# Reshaping a minibinder for a halobacterial cupin

The starting design is an 85-residue minibinder that lays one of its strands alongside a strand of its target, a cupin domain-containing protein from Halobacteria.

Target: MPRDYDRSAVPSVYDLASVEPYRSEPGFEQVVFRGIDQMIGFSRIGPEKVDGEPHTHPYEQMNMLVEGRLDFLVDGERVELEPYDTLAIPPEVPHTSRALEDETATLLAFWPLREDRLDGTAYQREFPEL

Starting design: MRLLYEKRVEDDASVQIRESDSGNLFLAVKYEADGETYDKIFYAPDADPAELEEFADEVAEAGLGRSNISRLFRENGIEYEDLGI

This is the structural model for those sequences.
């Protein structure tokens, strides 16, 4: 079924600075932008991030590195990314990441919209209602 | 979110169960380090509150590291999603 949306609210532009980031540990912060069908995570990952246990989830995650250097551990394999490398992680595949070379990395992550988990994230609250 | 349960571990850390307006349940480890406040948040789509309260006690006793929490979720058969990296 196509999703309904308020066409009078198009285009919508969201400002990163308007959202206080979620911080799970030193060296990790994230802001999520929700759309109608998708979510984007904007993450800053610093070298002080040490809690690197892989995690899983039941949906694909696409990742594009924008700045810095980042090392992913994906299903036991290390994958180093440079800016604009894009990594696709299938559902249920264990993964985690770390910054390289004492440099903070900027990562965009893309997921399907998960309205049920949005309340656990830092995301923009002014968005078109459907 | 609504706070359903809290187990303090130290003056600077606690394990919490939170409920969204839609009734979704989250386990959160709230703590302070270097003057900043942090939240490790885990979504538990299929758990019920009593189950998560007992689990929160278990986490508080066993340790607040992400790897330990993940192991305990698996050992207890509780479906979860870690919302942080």

The binder's fourth strand makes backbone hydrogen bonds with target Tyr22 and Arg23. Its sheet meets a short, largely acidic target helix, Glu115 to Gly120, and its C-terminal tail reaches toward target His55. Every structure and outcome here is computed, and none comes from measurement.

## Ala33His

Q: Binder Ala33, in the third strand, has no lasting contact with the target. Is the Ala33His mutant predicted to bind more strongly?

A: No, it appears comparable, and alanine stays. The histidine reaches target Pro26, but this contact seems to add little.

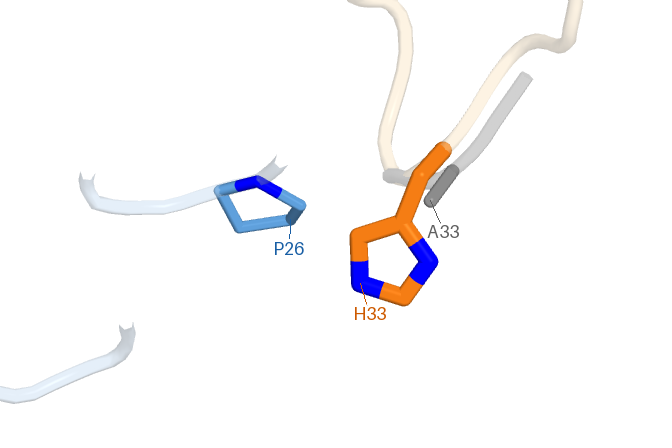
Ala33His beside target Pro26, with the old side chain gray, the new one orange and the target's residues blue. In every panel, a dashed line is a polar contact in that particular model; the discussion ignores those that don't recur across predictions.

## Leu83Val

Q: Leu83, in the binder's tail, rests against target Arg117 and Gly120. Does Leu83Val strengthen or weaken the modelled complex?

A: It does neither, so leucine stays. Valine keeps both neighbours, touches target Thr121 and makes a backbone hydrogen bond to Arg117. In this arrangement, the shorter side chain apparently suffices.

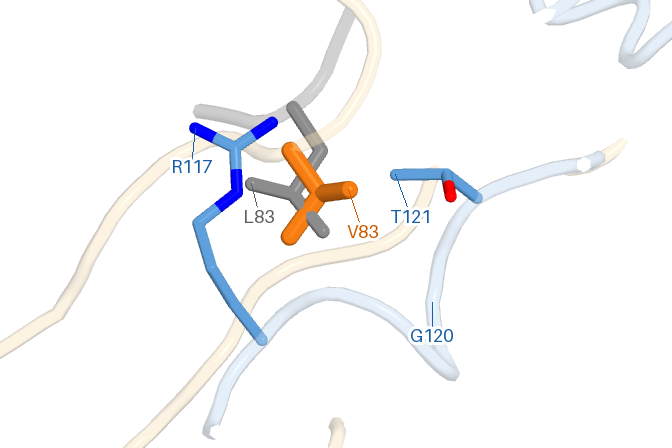
Leu83Val with target Arg117, Gly120 and Thr121.

## Asn24Tyr

Q: Binder Asn24, in the third strand, touches target Asp116 and hydrogen-bonds to its backbone. How is Asn24Tyr predicted to fare against the best design so far?

A: About equally, and it is set aside. Tyrosine lies against Asp116 without the hydrogen bond, perhaps an even trade of polar bonding for ring surface.

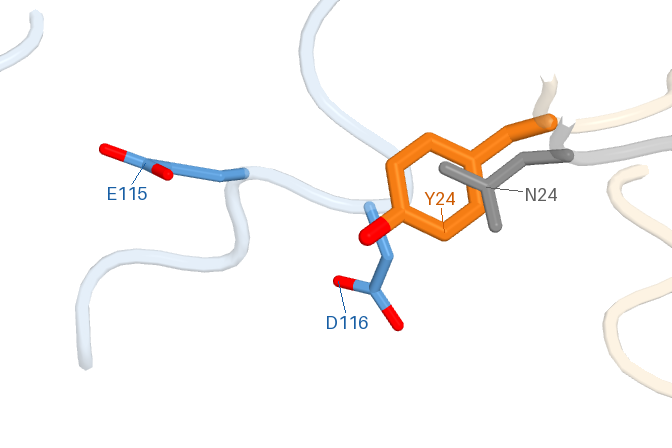
Asn24Tyr with target Glu115 and Asp116.

## Gly84Asn

Q: Gly84, in the binder's tail, only grazes target Tyr22, Ser24 and Phe28. Which label fits the prediction for Gly84Asn: beneficial, detrimental or neutral?

A: Beneficial, and the change is carried forward. Asn84 meets target Phe28, and its backbone hydrogen-bonds to target His55. Binder Ile85 gains contact with target Phe72 and Trp111, although binder Arg66 loses its hydrogen bond to target Ser24, and binder Glu81 its salt bridge to target Arg117. Replacing a flexible glycine may help settle the tail's hydrophobic end among aromatic rings.

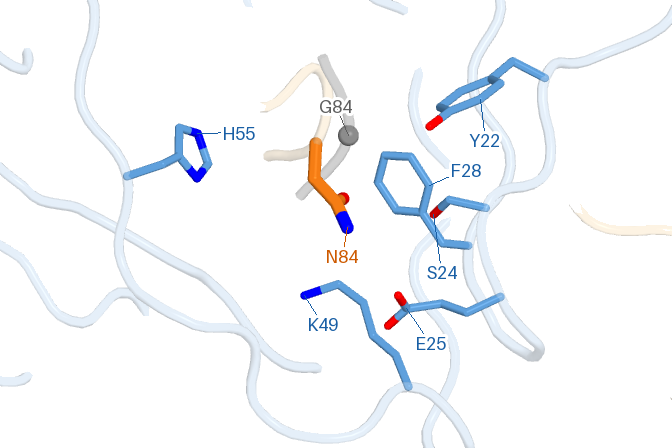
Gly84Asn with target Tyr22, Ser24, Phe28 and His55.

## Ser22Arg, Tyr43Ser and Arg66His

Q: On the binder, loop residue Ser22 skims target Asp119, fourth-strand Tyr43 hydrogen-bonds to target Asp116, and second-helix Arg66 now pairs with target Glu25. Is the mutant with Ser22Arg, Tyr43Ser and Arg66His predicted to bind worse than the best design so far?

A: No, better, and all three changes are kept. Arg22 forms salt bridges with target Glu115 and Asp119, despite the like charge of target Arg34 nearby. Ser43 hardly reaches Asp116, while His66 hydrogen-bonds to target Asp51. In the tail, Glu81 regains its bridge to target Arg117, and Asp82 bonds to target His55. A positive charge plausibly suits the acidic helix, but this mutant alone cannot assign the credit.

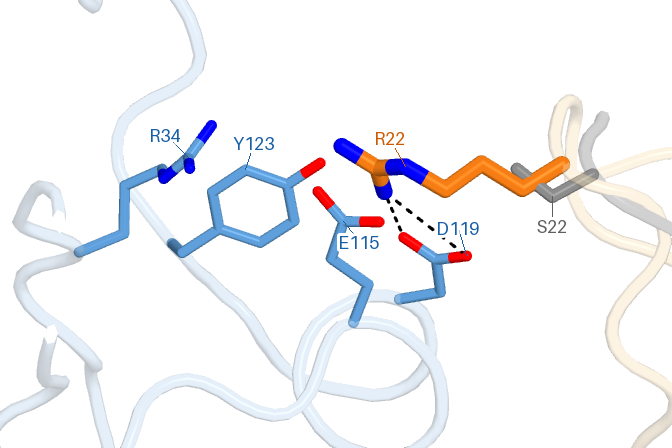
Ser22Arg with target Arg34, Glu115, Asp119 and Tyr123.

## Ala33His, revisited

Q: Binder Ala33 still has no steady partner on the target. Is Ala33His predicted to bind more strongly in this setting?

A: No, it again appears comparable and is not kept. The histidine merely brushes target Pro26, suggesting that this strand position lies at the fringe of the interface.

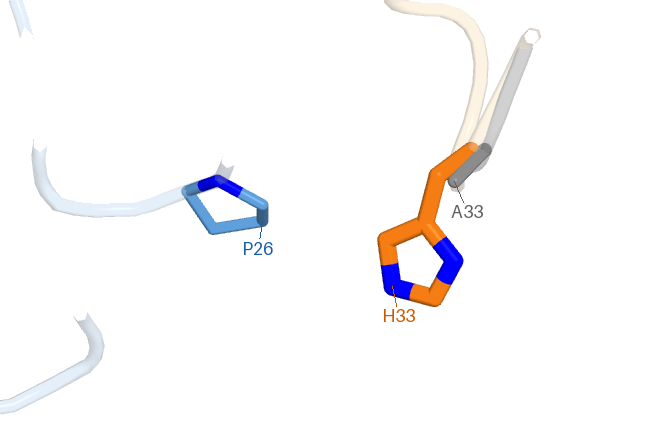
Ala33His with target Pro26.

## Arg22Tyr

Q: Arg22, in the binder's loop, makes salt bridges with target Glu115 and Asp119. Does Arg22Tyr strengthen or weaken the predicted complex?

A: It weakens it, so arginine stays. The tyrosine touches Asp119 but, being uncharged, cannot form salt bridges. A backbone hydrogen bond from binder Asn84 to target Arg117 also goes. This single change supports the idea that charge pairing matters here.

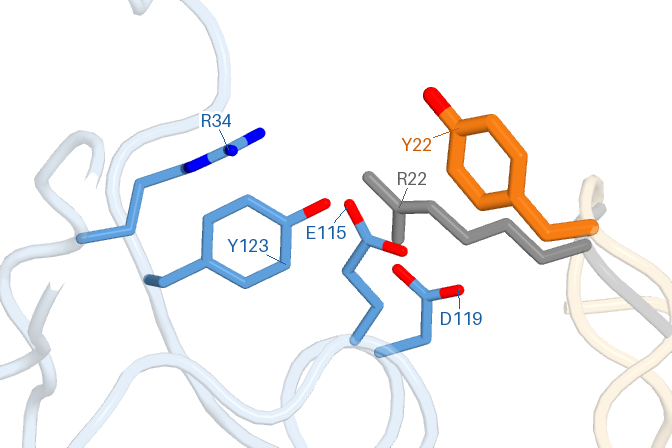
Arg22Tyr with target Arg34, Glu115, Asp119 and Tyr123.

## Leu83Val, revisited

Q: Binder Leu83 now lies against target Tyr22 and Thr121, with a backbone hydrogen bond to target Gln30. How is Leu83Val expected to fare against the best design so far?

A: Far worse, and it is dropped. Valine gives up those partners, touching target Gly120 and bonding through its backbone to target Arg117. The tail's present position probably needs leucine's reach, so a change that is harmless in the starting design becomes costly.

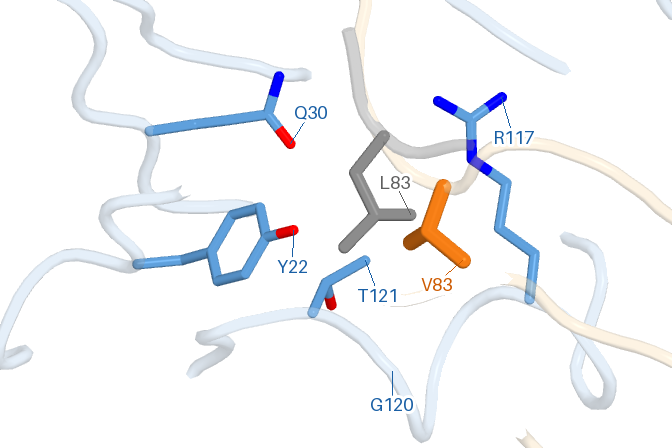
Leu83Val with target Tyr22, Gln30, Arg117, Gly120 and Thr121.

## Arg22Tyr, Pro45Lys and Leu83Thr

Q: Binder Arg22 pairs with the acidic helix, loop residue Pro45 grazes target Asp116, and Leu83 contacts target Tyr22, Gln30 and Thr121. Are Arg22Tyr, Pro45Lys and Leu83Thr together predicted to be beneficial, detrimental or neutral?

A: Detrimental, and none is kept. Lys45 gains a salt bridge to Asp116, and Thr83 hydrogen-bonds to target Tyr22. However, the arginine's bridges vanish, as do the leucine's contacts with Gln30 and Thr121. The losses seem to outweigh the new polar pairs.

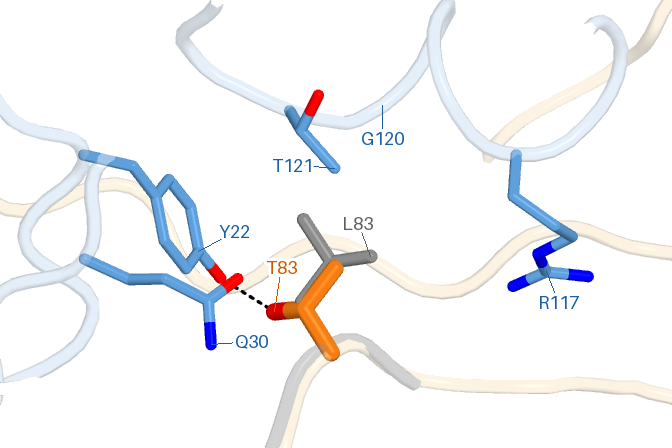
Leu83Thr with target Tyr22, Gln30 and Thr121.

## Phe26Asn

Q: Binder Phe26, in the third strand, covers target Asp119 and Gly120. Is Phe26Asn predicted to bind worse than the best design so far?

A: Yes, worse, so phenylalanine stays. Asparagine scarcely reaches Gly120, and binder Asn84 loses its backbone bond to target Arg117. Glycine leaves a helix's backbone exposed, and a broad ring probably covers that patch better than a small amide.

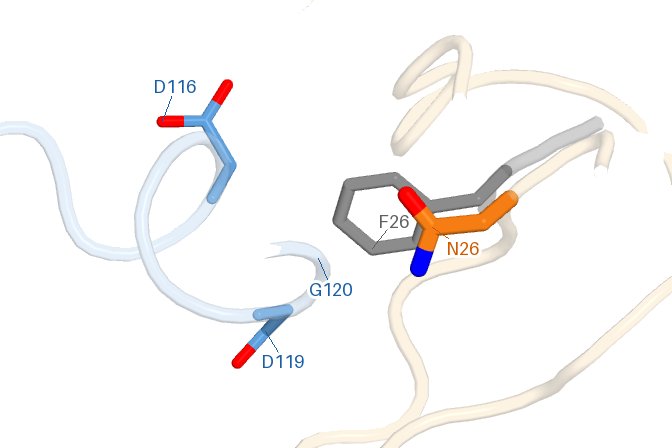
Phe26Asn with target Asp116, Asp119 and Gly120.

## Arg22Ser, Leu83Val and Ile85Pro

Q: The binder's terminal Ile85 nestles among target Phe28, Ile45, Leu107, Ala109 and Trp111, its backbone bonded to target Ser97. Binder Arg22 still engages the acidic helix, and Leu83 meets target Tyr22, Gln30 and Thr121. Is the mutant with Arg22Ser, Leu83Val and Ile85Pro predicted to bind more strongly?

A: No, it appears to bind more weakly and is dropped. Ser22 makes no salt bridges, Val83 keeps Tyr22 and Thr121 but loses Gln30, and Pro85 retains only Phe28. Proline lacks a backbone NH and probably fills the pocket poorly, though any of these changes could contribute.

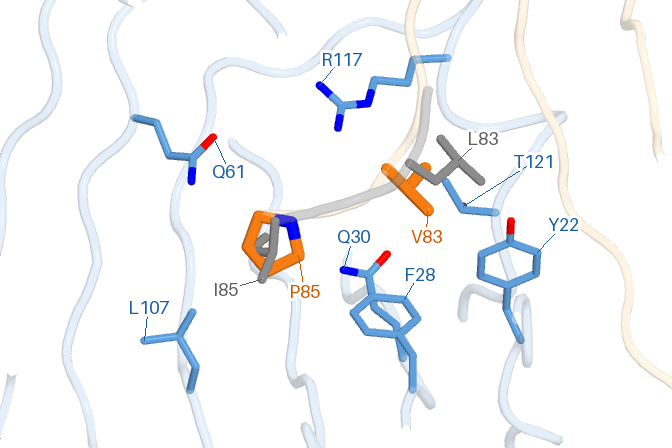
Ile85Pro and Leu83Val with target Tyr22, Phe28, Gln30, Leu107 and Thr121.

## Asp39Ser

Q: Binder Asp39, in the fourth strand, hydrogen-bonds through its backbone to target Tyr22 and Arg23. Does Asp39Ser strengthen or weaken the modelled complex?

A: It weakens it greatly, so aspartate stays. Serine preserves those bonds, and the local contacts therefore do not explain the result. Farther away, the tail loses backbone bonds to target Gln30 and Arg117, which hints at an indirect effect.

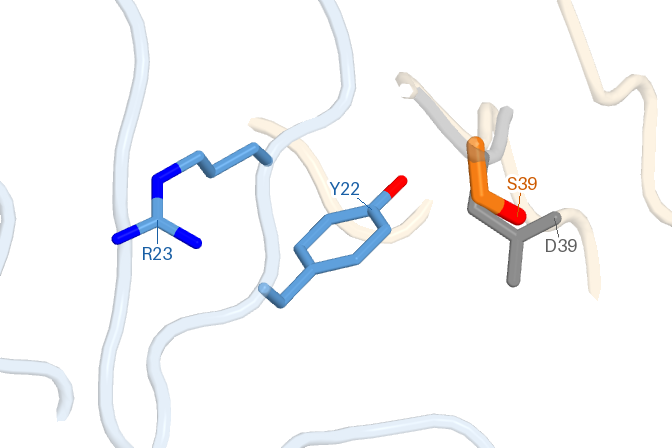
Asp39Ser with target Tyr22 and Arg23.

## Tyr38Trp, Asp82Asn and Leu83Val

Q: Binder Tyr38, in the fourth strand, lies along target Arg23 to Pro26. In the tail, Asp82 hydrogen-bonds to target His55, and Leu83 meets target Tyr22, Gln30 and Thr121. How is the mutant with Tyr38Trp, Asp82Asn and Leu83Val predicted to fare?

A: Far worse than the best design so far, which stands. The mutant cannot be placed reliably on the target, so its contacts are unknown. Leu83Val is already very costly alone, leaving the other changes hard to judge.

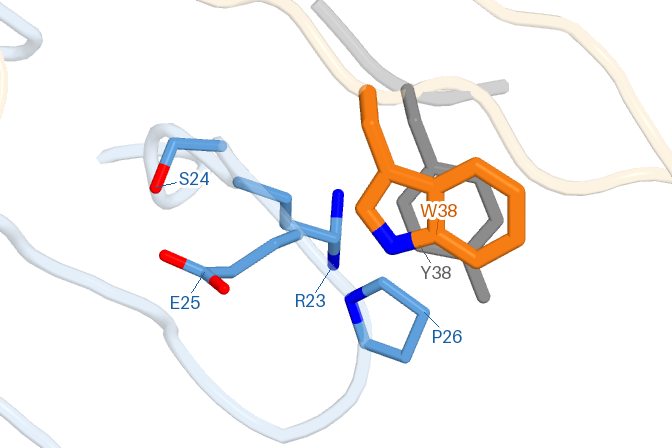
Tyr38Trp with target Arg23, Ser24, Glu25 and Pro26.

## His66Tyr

Q: His66, in the binder's second helix, touches and hydrogen-bonds to target Asp51. Is the computed effect of His66Tyr beneficial, detrimental or neutral?

A: Neutral, and histidine stays. Tyrosine hydrogen-bonds to target Ser24 instead, so one polar partner apparently substitutes for another.

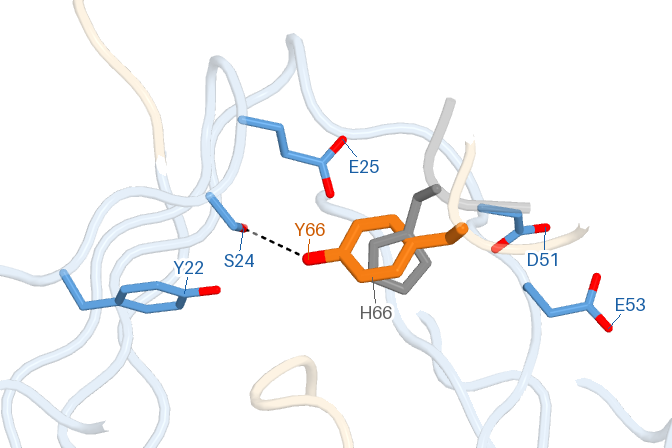
His66Tyr with target Ser24, Glu25, Asp51 and Glu53.

## Asn24Tyr, revisited

Q: Binder Asn24 now touches target Asp116 and hydrogen-bonds to target Asp119. Is Asn24Tyr predicted to bind worse than the best design so far?

A: No, better, and it is carried forward. The ring lies against both target Glu115 and Asp116, whereas in the starting design the same change reaches only Asp116. The intervening changes, perhaps including nearby binder Arg22, may position it to cover more of the helix.

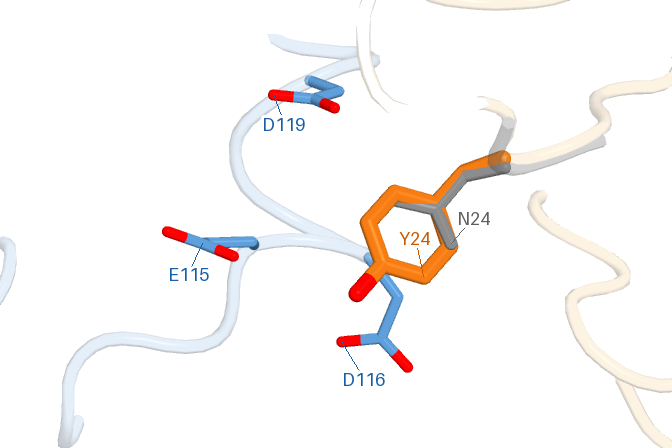
Asn24Tyr with target Glu115, Asp116 and Asp119.

## Ser20Arg, Tyr38Thr and Glu81Gln

Q: On the binder, second-strand Ser20 hydrogen-bonds to target Asp119, and Tyr38 lines target Arg23 to Pro26. Tail residue Glu81 touches target His57 and bonds to target Tyr59. Is the mutant with Ser20Arg, Tyr38Thr and Glu81Gln predicted to bind more strongly?

A: No, it appears to bind far more weakly and is discarded. No dependable arrangement emerges, so contacts cannot tell us why. Crowding at position 20, the lost ring and the lost negative charge are all possible causes.

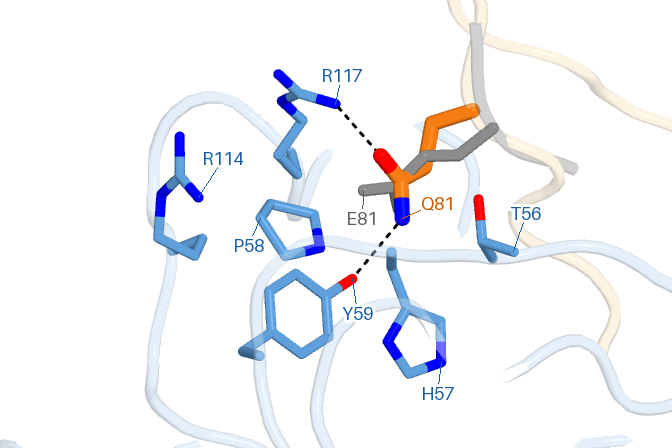
Glu81Gln with target His57, Tyr59, Arg114 and Arg117.

## Phe26Ser

Q: Binder Phe26 still sits over target Asp119 and Gly120. Does Phe26Ser strengthen or weaken the predicted complex?

A: It weakens it greatly, and phenylalanine stays. Serine makes no lasting target contact, and the tail loses backbone bonds to target Gln30 and Arg117. As with asparagine, a small polar side chain seems to leave the helix uncovered.

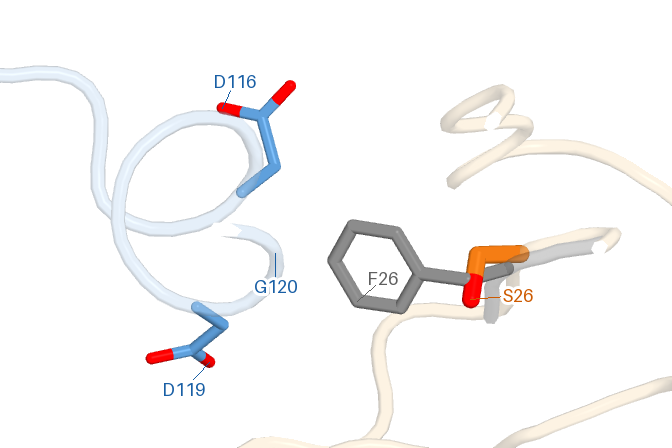
Phe26Ser with target Asp116, Asp119 and Gly120.

## Leu83His

Q: Binder Leu83 retains its contacts with target Tyr22, Gln30 and Thr121. How is Leu83His expected to fare against the best design so far?

A: Worse, so leucine stays. Histidine touches target Tyr22 and Gly120 but loses Thr121 and Gln30, and binder Asn84 lets go of target Arg117. A flat, polar ring probably seats the tail less well than leucine does.

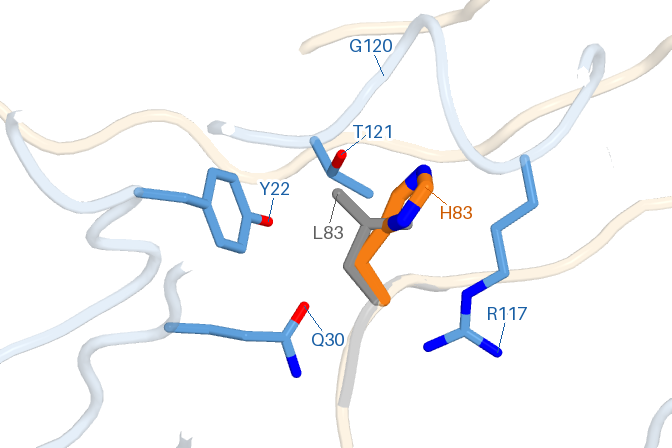
Leu83His with target Tyr22, Gln30, Gly120 and Thr121.

## Tyr24Asp, Phe26Tyr and Ser43Phe

Q: On the binder's sheet, Tyr24 covers target Glu115 and Asp116, Phe26 covers target Asp119 and Gly120, and Ser43 grazes target Asp116. Are Tyr24Asp, Phe26Tyr and Ser43Phe together predicted to be beneficial, detrimental or neutral?

A: Strongly detrimental, and none is kept. Tyr26 hydrogen-bonds to the target backbone at Asp116 and Gly120, and Phe43 meets target Asp116 and Arg117. Yet Asp24 touches only Asp116, binder Arg22 loses its bridge to Glu115, and binder Ser20 its bond to Asp119. Repulsion between Asp24 and the acidic helix is a plausible cause, though it is not tested alone.

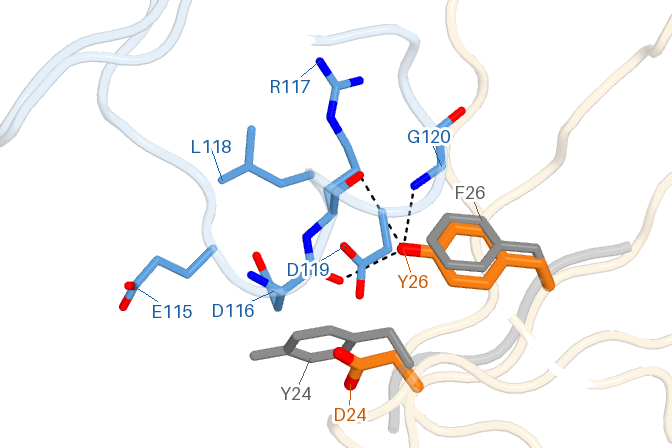
Phe26Tyr and Tyr24Asp with target residues Glu115 to Gly120.

## What this target wants from a binder

The best design overall carries Ser22Arg, Asn24Tyr, Tyr43Ser, Arg66His and Gly84Asn. It is predicted to bind far better than the starting design, and its interface is modelled with confidence.

Final design: MRLLYEKRVEDDASVQIRESDRGYLFLAVKYEADGETYDKIFSAPDADPAELEEFADEVAEAGLGHSNISRLFRENGIEYEDLNI

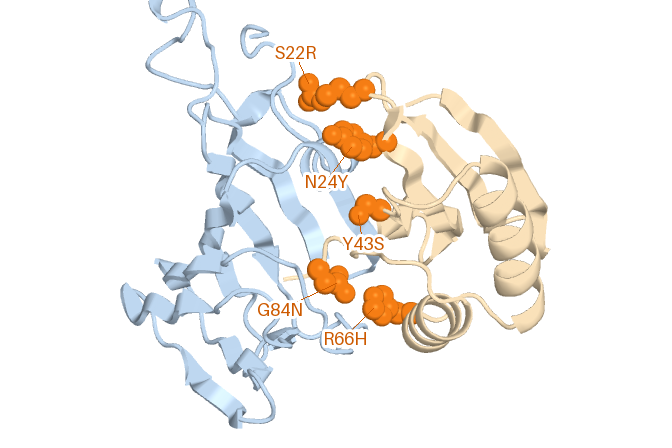
The whole final complex, with the target pale blue, the binder pale orange and the side chains that differ from the start as orange spheres.

Against the target's acidic helix, the predictions favor a positive arginine at binder position 22 and aromatic rings at 24 and 26, with Ser20 supplying a hydrogen bond. They disfavor removing that charge or putting a small polar residue at 26, and possibly an acid at 24.

In the binder's tail, they favor leucine at 83 over valine or histidine, and asparagine at 84 over glycine. Ile85 occupies a hydrophobic pocket and looks worth keeping, as does Tyr38 along the paired strand, although neither is changed alone. Binder Asp39 is strongly preferred to serine, even though its modelled contacts use the backbone. Positions 33 and 66 appear more forgiving.

These preferences depend on context. Leu83Val and Asn24Tyr are both predicted to be neutral in the starting design, yet one later harms and the other helps, so a change deserves another look once its neighbours have changed.